# Minibinder substitutions against a Porticoccus recombinase-domain protein

The target was a resolvase/invertase-type recombinase catalytic domain-containing protein from Porticoccus sp.: MNKLRVYISHSIRGIKGSEATHDEMSANNAKAIEFCQELKVGCPDVDFYCPAEHDEFVSLAYENEILTDVQILEIDCRIINDRHLMLAWEPDKHTSNGMMVELVHAAIAGVEIAVVKTVDQAVKVINAVQLRRLR

The starting design was a 79-residue minibinder: MKFYDVVLEKNGKTYSTKEILKMGLSDIPDLKSVQDFITMVAQIAAGRTSKKEKEEFVEIMEKNGFTVKFKEIDTKDLR

Folding the sequences together gives this model.
């Protein structure tokens, strides 16, 4: 049985959207990385993909006009296609347009979707999915 | 790349694409399963359906008391 592969969908700009400052976006990415790290500790046999962990590469590609926002999102959607579960992390109940696109792609690809606010909720979802796979 | 919000309304309640995909409406008669409904909504939202397929979806939903709207999503907030 191969590891469960999980995609963490999260907002970079948060509830401020286009008005988010660089510092606010950086803080939001740090929170997403922390969320993912806690999941890795709680679920060590799971393969997580967290977009925020790849921010340096993505930001350099965007800032130097190598990739557009649409191209970056399309790459993330291709990563989603290879996953078993998407965790839509909504600590503030906000779903960004980027997250909405990712939800659409997960649904088309048959990837299970779960909305979570906290690490504990995410761990419960992951454990339930793992239990179903043992059958 | 263009994306659309599929908006359903019935009995004063409104369901957007985001809500449908996260909540999973389960009481839509004339569809094989909740998964078929979710998949059709997602395909319409991604612009992956023909005019005929969209018209068939609207017909089913209107027969079941829903009003259906399709609104293009502003891509400026993708990140």
């Amino acid at each position: 049985m191969n590891k469960l592969r999980v995609y963490i969908s999260h907002s970079i700009r948060g509830i401020k959207g286009s008005e988010a400052t660089h510092d606010e976006m950086s803080a939001n990415n740090a929170k997403a990385i922390e969320f993912c790290q806690e999941l890795k500790v709680g679920c060590p046999d799971v393969d997580f993909y967290c977009p925020a962990e790849h921010d340096e590469f993505v930001s350099l590609a965007y800032e130097n006009e190598i990739l557009t926002d649409v191209q970056i999102l399309e790459i993330d959607c291709r990563i989603i296609n290879d996953r078993h579960l998407m965790l839509a992390w909504e600590p503030d109940k906000h779903t960004s347009n980027g997250m909405m696109v990712e939800l659409v792609h997960a649904a088309i690809a048959g990837v299970e979707i779960a909305v979570v606010k906290t690490v504990d909720q995410a761990v419960k979802v992951i454990n339930a999915v793992q239990l179903r796979r043992l059958r | 790349m263009k994306f659309y919000d599929v908006v359903l309304e019935k009995n004063g309640k409104t369901y957007s694409t985001k809500e449908i995909l996260k909540m999973g409406l389960s009481d839509i008669p004339d569809l094989k399963s909740v998964q078929d409904f979710i998949t059709m909504v997602a395909q319409i939202a991604a612009g992956r359906t023909s005019k005929k397929e969209k018209e068939e979806f609207v017909e089913i939903m209107e027969k079941n008391g829903f009003t259906v709207k399709f609104k293009e999503i502003d891509t400026k907030d993708l990140r």

The site centred on a largely hydrophobic target helix carrying M100, V101, L103, V104 and I108, with E90, T95, N97 and V115 nearby. The binder met it with helix 1 (T17, K18, L21, K22), helix 2 (A42, Q43) and loop residues including F3, R48 and I73. The binder's last residue, R79, formed salt bridges with target D55 and D69. All structures and binding effects described here came from computation rather than experiment.

## A46I

Binder A46, in helix 2, only grazed target V104 and I108. Replacing it with isoleucine gave a large predicted loss. The variant could not be placed reliably on the target, perhaps because a stiff, β-branched side chain fitted poorly so close to the target helix.

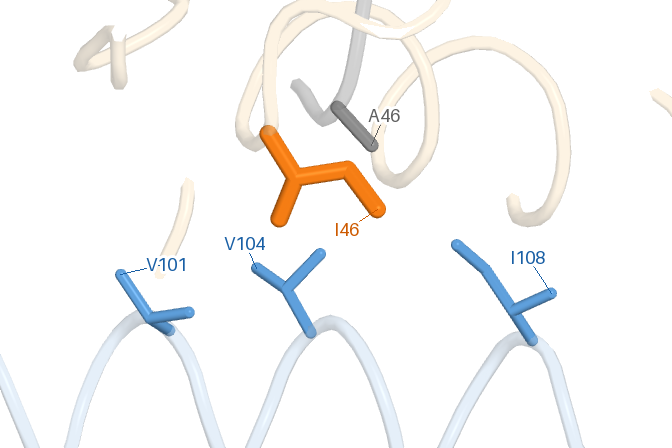
A46I beside target V101, V104 and I108, with the old side chain in gray, the new one in orange and target residues in blue. Here and below, any dashes link polar atoms that lie close in one sampled model; some don't hold up in repeat predictions, and the text doesn't count them.

## F3M, K18R, L21N and A42V

Binder F3 rested on target V101, K18 hydrogen-bonded to the target's T95 backbone, L21 lay against target L103 and V104, and A42 against V104 and I108. The variant underperformed badly in silico and had no dependable bound structure. Polar asparagine on a hydrophobic patch was a plausible cause, though the effects could not be separated.

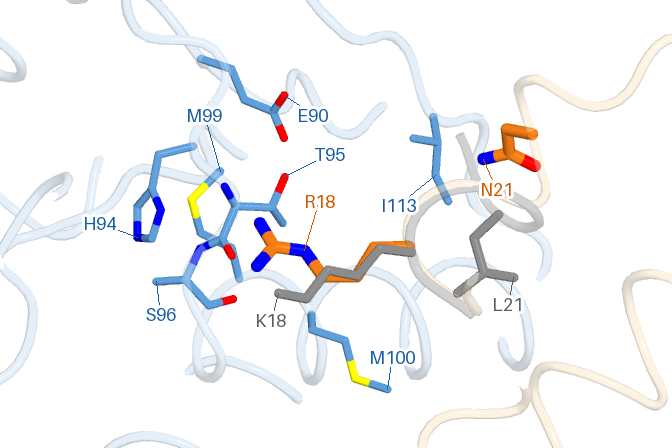
K18R and L21N, overlaid on the earlier design's pose, near target E90, T95, M100 and I113.

## M23Y

Binder M23, in helix 1, had no lasting contact with the target. Tyrosine here produced a predicted gain. Y23 packed against target V115, suggesting that a broad, rigid ring could cover a strand surface that flexible methionine had left unused. M23Y was carried forward.

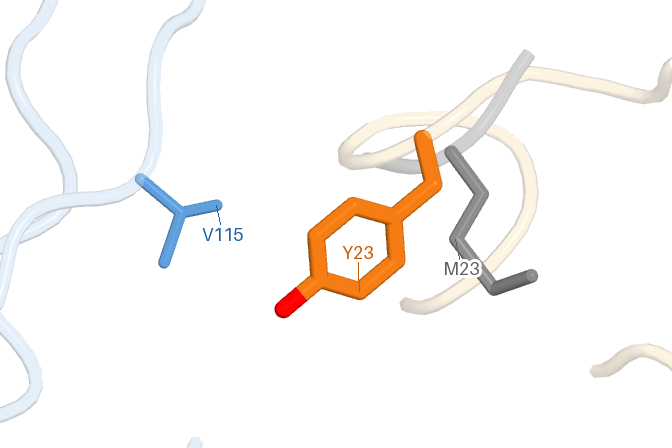
M23Y beside target V115.

## M1K, F3I, K18T and R48M

In the best design so far, binder M1 had no steady partner and F3 touched target V101, V104 and H105. Binder K18 hydrogen-bonded to target T95 and N97, and R48 leaned on target I108. The variant was expected to be a weaker binder.

I3 only brushed V101, and T18 kept nonpolar contacts but lost the hydrogen bonds. K1 stayed free, while M48 still met I108. The shorter side chains at positions 3 and 18 were the likeliest causes.

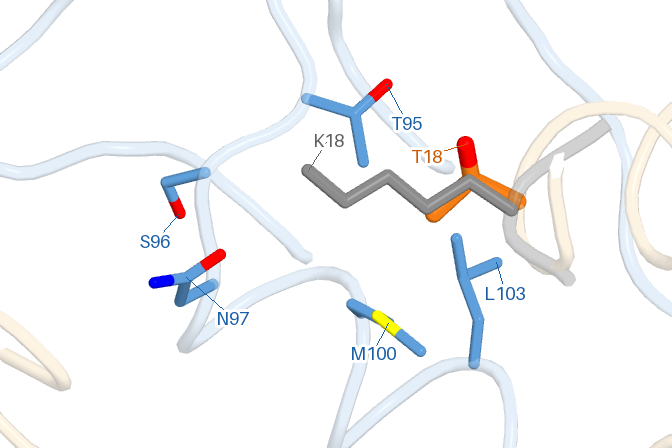
K18T among target T95, N97, M100 and L103.

## Y23V

Valine replaced binder Y23, which lay against target V115. The result was a predicted loss. V23 made no stable contact, so hydrophobic character alone seemed insufficient without the reach of the ring. Y23 stayed.

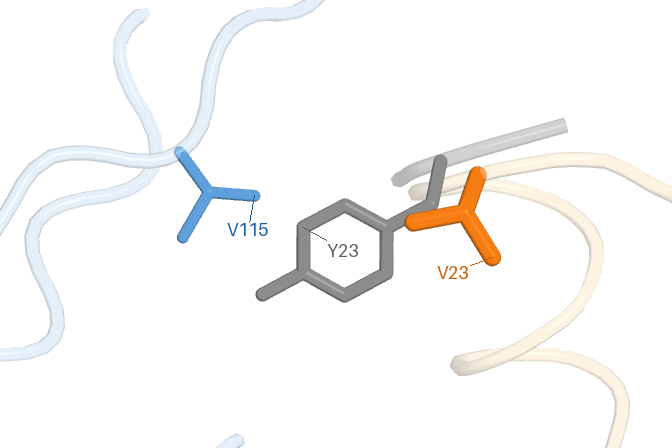
Y23V near target V115.

## D77G

Binder D77, in the C-terminal loop, had no persistent target contact. Glycine left predicted binding about the same. The G77 backbone hydrogen-bonded to target R13, and binder R79 picked up target I12 and V58, but extra loop flexibility may have offset these additions. D77 was retained.

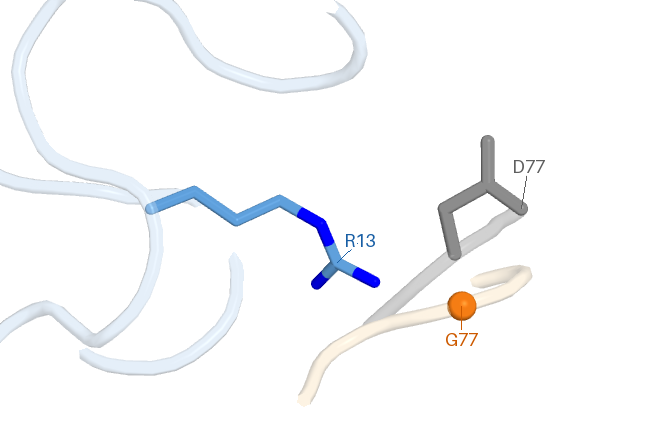
D77G beside target R13.

## L8F

Binder L8 sat in strand 1 without a steady target partner. With phenylalanine there, the design was expected to be a much weaker binder, and its placement became uncertain. Interface contacts did not explain this; the larger ring may have disturbed the binder's own fold.

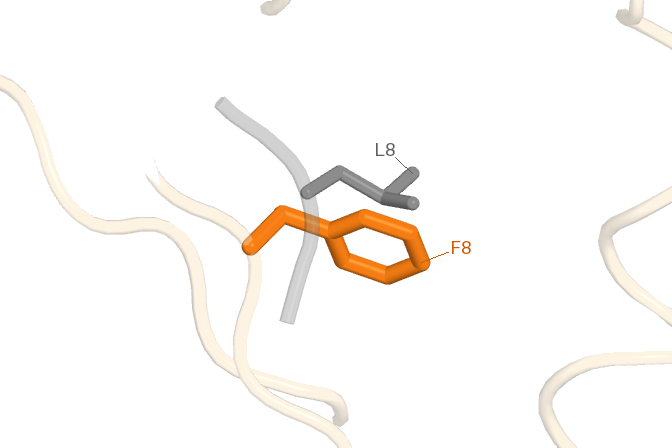
L8F, with no target residue close enough to be drawn.

## F3L, L21F, K22M and R48F

Binder F3, L21 and R48 all touched the target helix. Binder K22 formed a salt bridge with target E90 and a hydrogen bond with T95. A large predicted loss followed, with no trustworthy model of the complex. Methionine could supply neither polar interaction of lysine, and F21 may have crowded the helix, but neither substitution was tested alone.

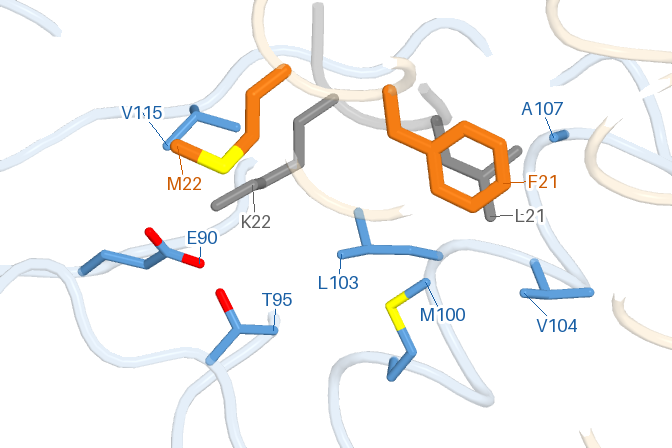
L21F and K22M near target E90, T95, L103 and V104.

## F3Y

Binder F3, in the N-terminal loop, contacted target V101, V104 and H105. The tyrosine variant outperformed the best design so far in silico.

Y3 packed against target L73, V101 and H105 and hydrogen-bonded to H105, while binder D77 came to rest against target R13. Tyrosine probably suited this partly polar edge by keeping an aromatic face and adding a hydroxyl. F3Y joined M23Y.

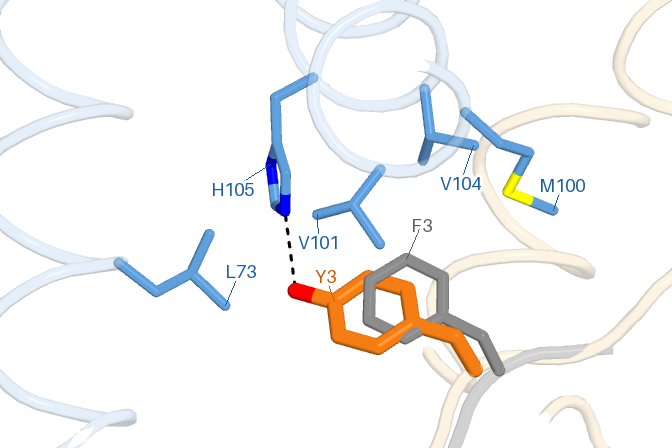
F3Y among target L73, V101, V104 and H105.

## T39I, Q43A, A45L and D77A

In binder helix 2, T39 skimmed target A107, Q43 touched I108 and A45 touched V104. Binder D77 now lay against target R13, with a backbone hydrogen bond to it. This variant fell far behind in silico and yielded no reliable pose. Since glycine had been tolerated at position 77, the helix substitutions were more suspect, particularly the added bulk facing V104.

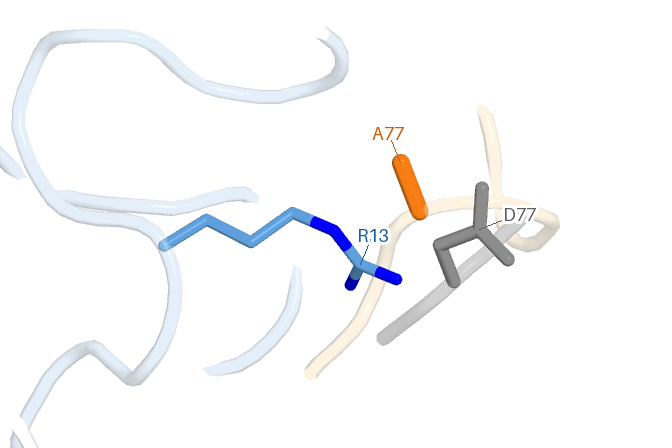
D77A beside target R13.

## Y3I, Y4N, L21D and Y23S

Binder Y3 hydrogen-bonded to target H105, and Y4 lightly touched target M100. Binder L21 covered target L103 and V104, and Y23 covered V115. The predicted loss was large, and the binding arrangement was left unresolved. Removing both favored tyrosines and putting a charge against hydrophobic residues could each have contributed.

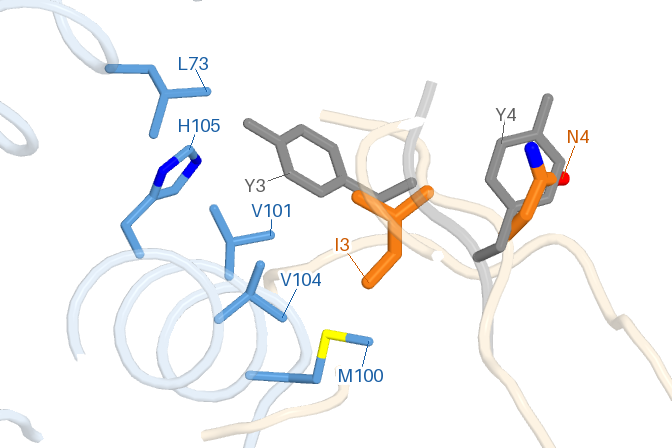
Y3I and Y4N, overlaid on the earlier design's pose, near target L73, M100, V101 and H105.

## T14V, F37I, Q43K and R48L

Binder T14 (strand 2) and F37 (helix 2) had no regular target contacts, while Q43 and R48 both leaned on target I108. The variant was expected to be a stronger binder.

K43 still packed against I108, L48 only grazed it, and V14 and I37 gained no partners. The contacts therefore did not account for the gain. Better packing within the binder was possible, but no single substitution could be credited. All four were carried forward.

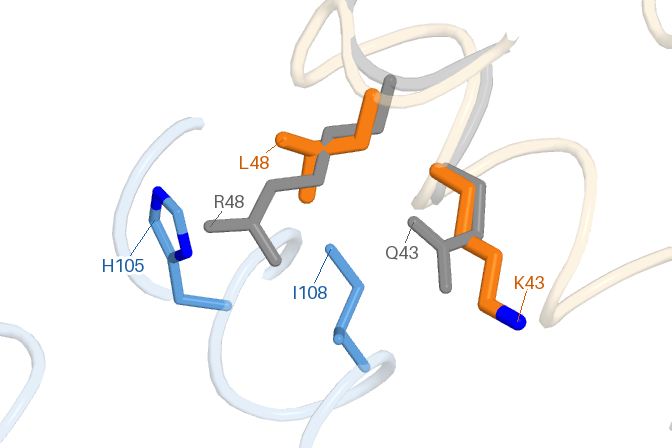
Q43K and R48L near target H105 and I108.

## K22I, I73Q, D77N and R79W

Binder K22, D77 and R79 formed salt bridges with target E90, R13 and D55, respectively. Binder I73 lay against target N97 and M100. In silico, this combination underperformed by a wide margin.

W79 spread over a patch including target I12, V58, Y62 and I72, and N77 touched R13 and S18. However, I22 kept only V115, Q73 lost its partners, and binder Y3 left target H105. Although binder K18 took over the E90 salt bridge, the new contacts apparently could not make up for those lost around the central helix.

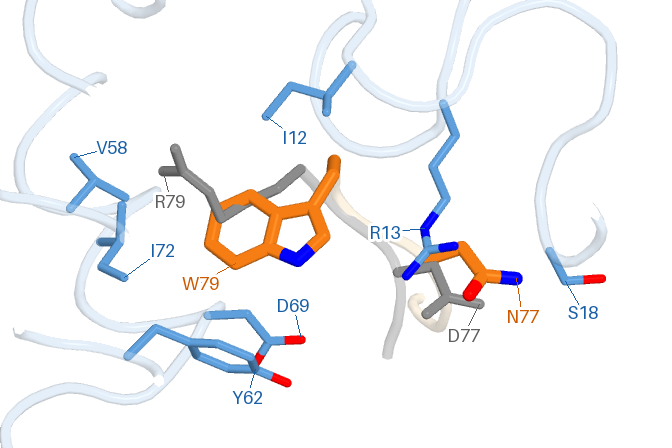
R79W and D77N near target I12, R13, S18, V58 and Y62.

## Y23L, L25F, S26E and K43L

Binder Y23 touched target V115 and K43 touched I108, while loop residues L25 and S26 had no steady partners. A much weaker binder was predicted.

L43 kept I108, and F25 and E26 stayed unengaged. L23 lost V115, as valine had, and binder K18 lost its hydrogen bond to target N97. The missing ring probably mattered, though it may not explain the whole loss.

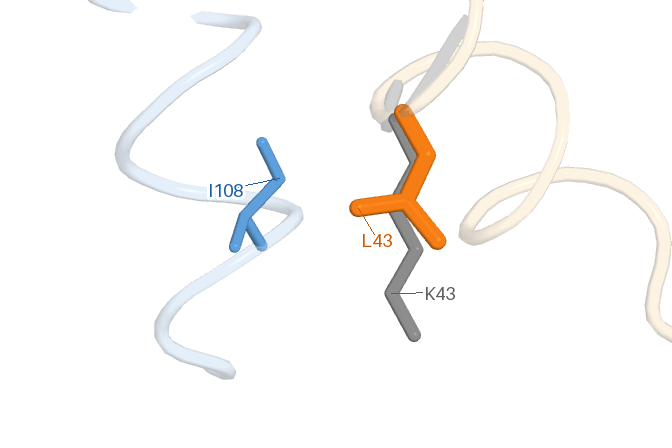
K43L beside target I108.

## R79L

Binder R79 formed a salt bridge with target D55. Leucine brought no clear predicted change. L79 instead packed against target Y62, D69 and I72 and made a backbone hydrogen bond to R13. The terminus seemed able to trade charge pairing for packing at little cost. R79 was kept.

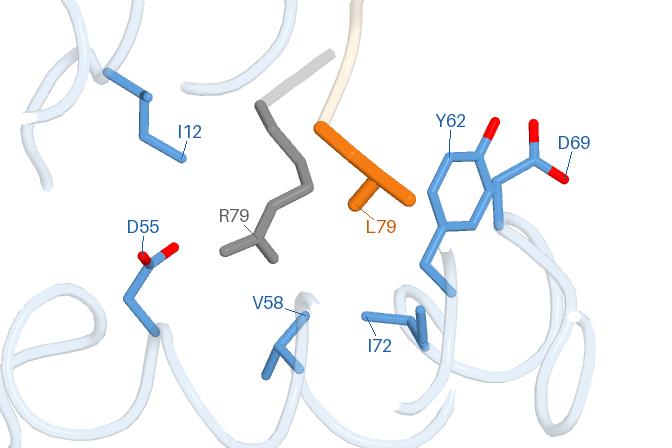
R79L near target D55, Y62, D69 and I72.

## Y4L, Y23V, A42F and I73L

Binder Y4 brushed target M100, Y23 met V115, A42 faced V104 and I108, and I73 met N97 and M100. Together, the substitutions gave a large predicted loss.

The new leucines kept their predecessors' contacts, and F42 added target A107. But V23 again lost V115, and binder Y3 lost its hydrogen bond to target H105. Y23V had already been unfavorable alone, and the bulk of F42 may also have shifted the binder.

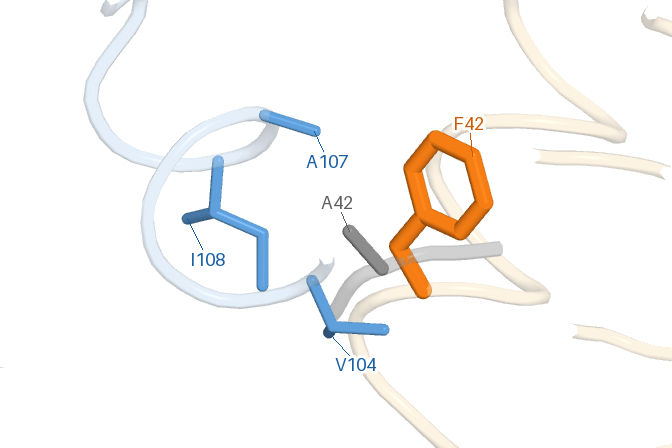
A42F against target V104, A107 and I108.

## K18Q, A42L, A46K and I73Y

Binder K18 hydrogen-bonded to target T95 and N97, A42 and A46 sat near target V104 and I108, and I73 touched target N97 and M100. The variant strongly underperformed in silico.

K46 gained a salt bridge with target E74, Y73 added V101, and L42 kept its partners. Meanwhile, Q18 lost N97, binder Y3 moved from target H105 toward E74, and binder K22 lost target L103. Larger side chains on helix 2 may have displaced the binder from a better fit.

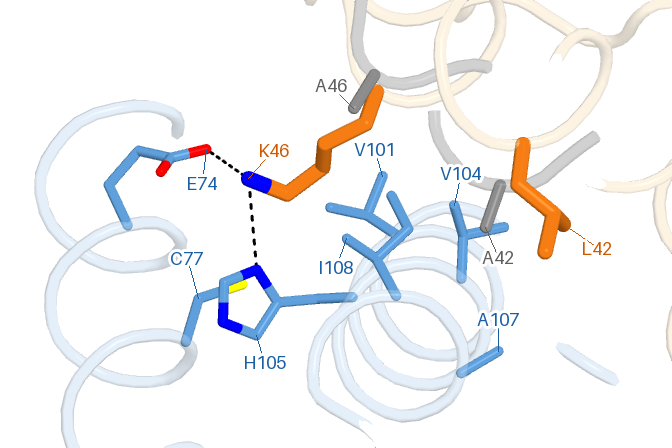
A46K and A42L near target E74, V101, V104, H105 and I108.

## The final design

The best design overall carried F3Y, T14V, M23Y, F37I, Q43K and R48L: MKYYDVVLEKNGKVYSTKEILKYGLSDIPDLKSVQDIITMVAKIAAGLTSKKEKEEFVEIMEKNGFTVKFKEIDTKDLR

It had a confidently modelled interface and was expected to be a much stronger binder than the starting design.

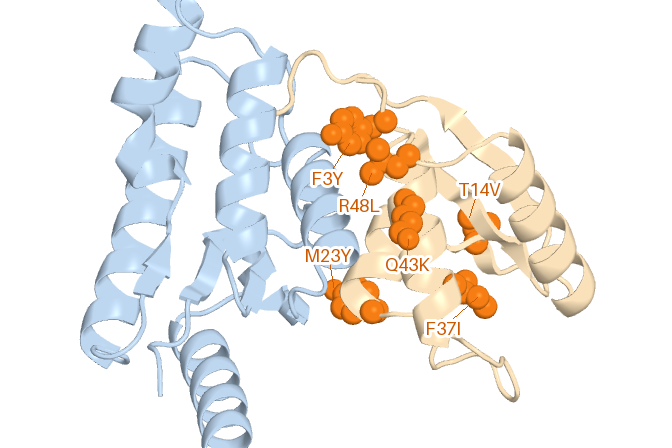
The final complex, with the target in pale blue, the binder in pale orange and side chains that differ from the start as orange spheres.

## What the predictions favor

The clearest preferences were for tyrosine at binder position 3, packing and hydrogen-bonding at target H105, and at position 23, reaching target V115. Each gave a predicted gain on its own.

The models also favored keeping binder L21 on target L103 and V104, a hydrophobic residue at position 73 on target M100, and lysines at 18 and 22 for the target's polar T95, N97 and E90. Small alanines at binder positions 42, 45 and 46 appeared to suit the close approach to target V104 and I108. Except at position 46, this evidence came from combined substitutions. Binder positions 77 and 79 were more tolerant, and V14, I37, K43 and L48 were supported only as a set.

The predictions argued against shorter aliphatic replacements for the two tyrosines, polar residues at position 21, phenylalanine at position 8, and bulk at those helix 2 alanines. Added contacts did not bring a predicted gain when the established ones around the target's central helix were lost.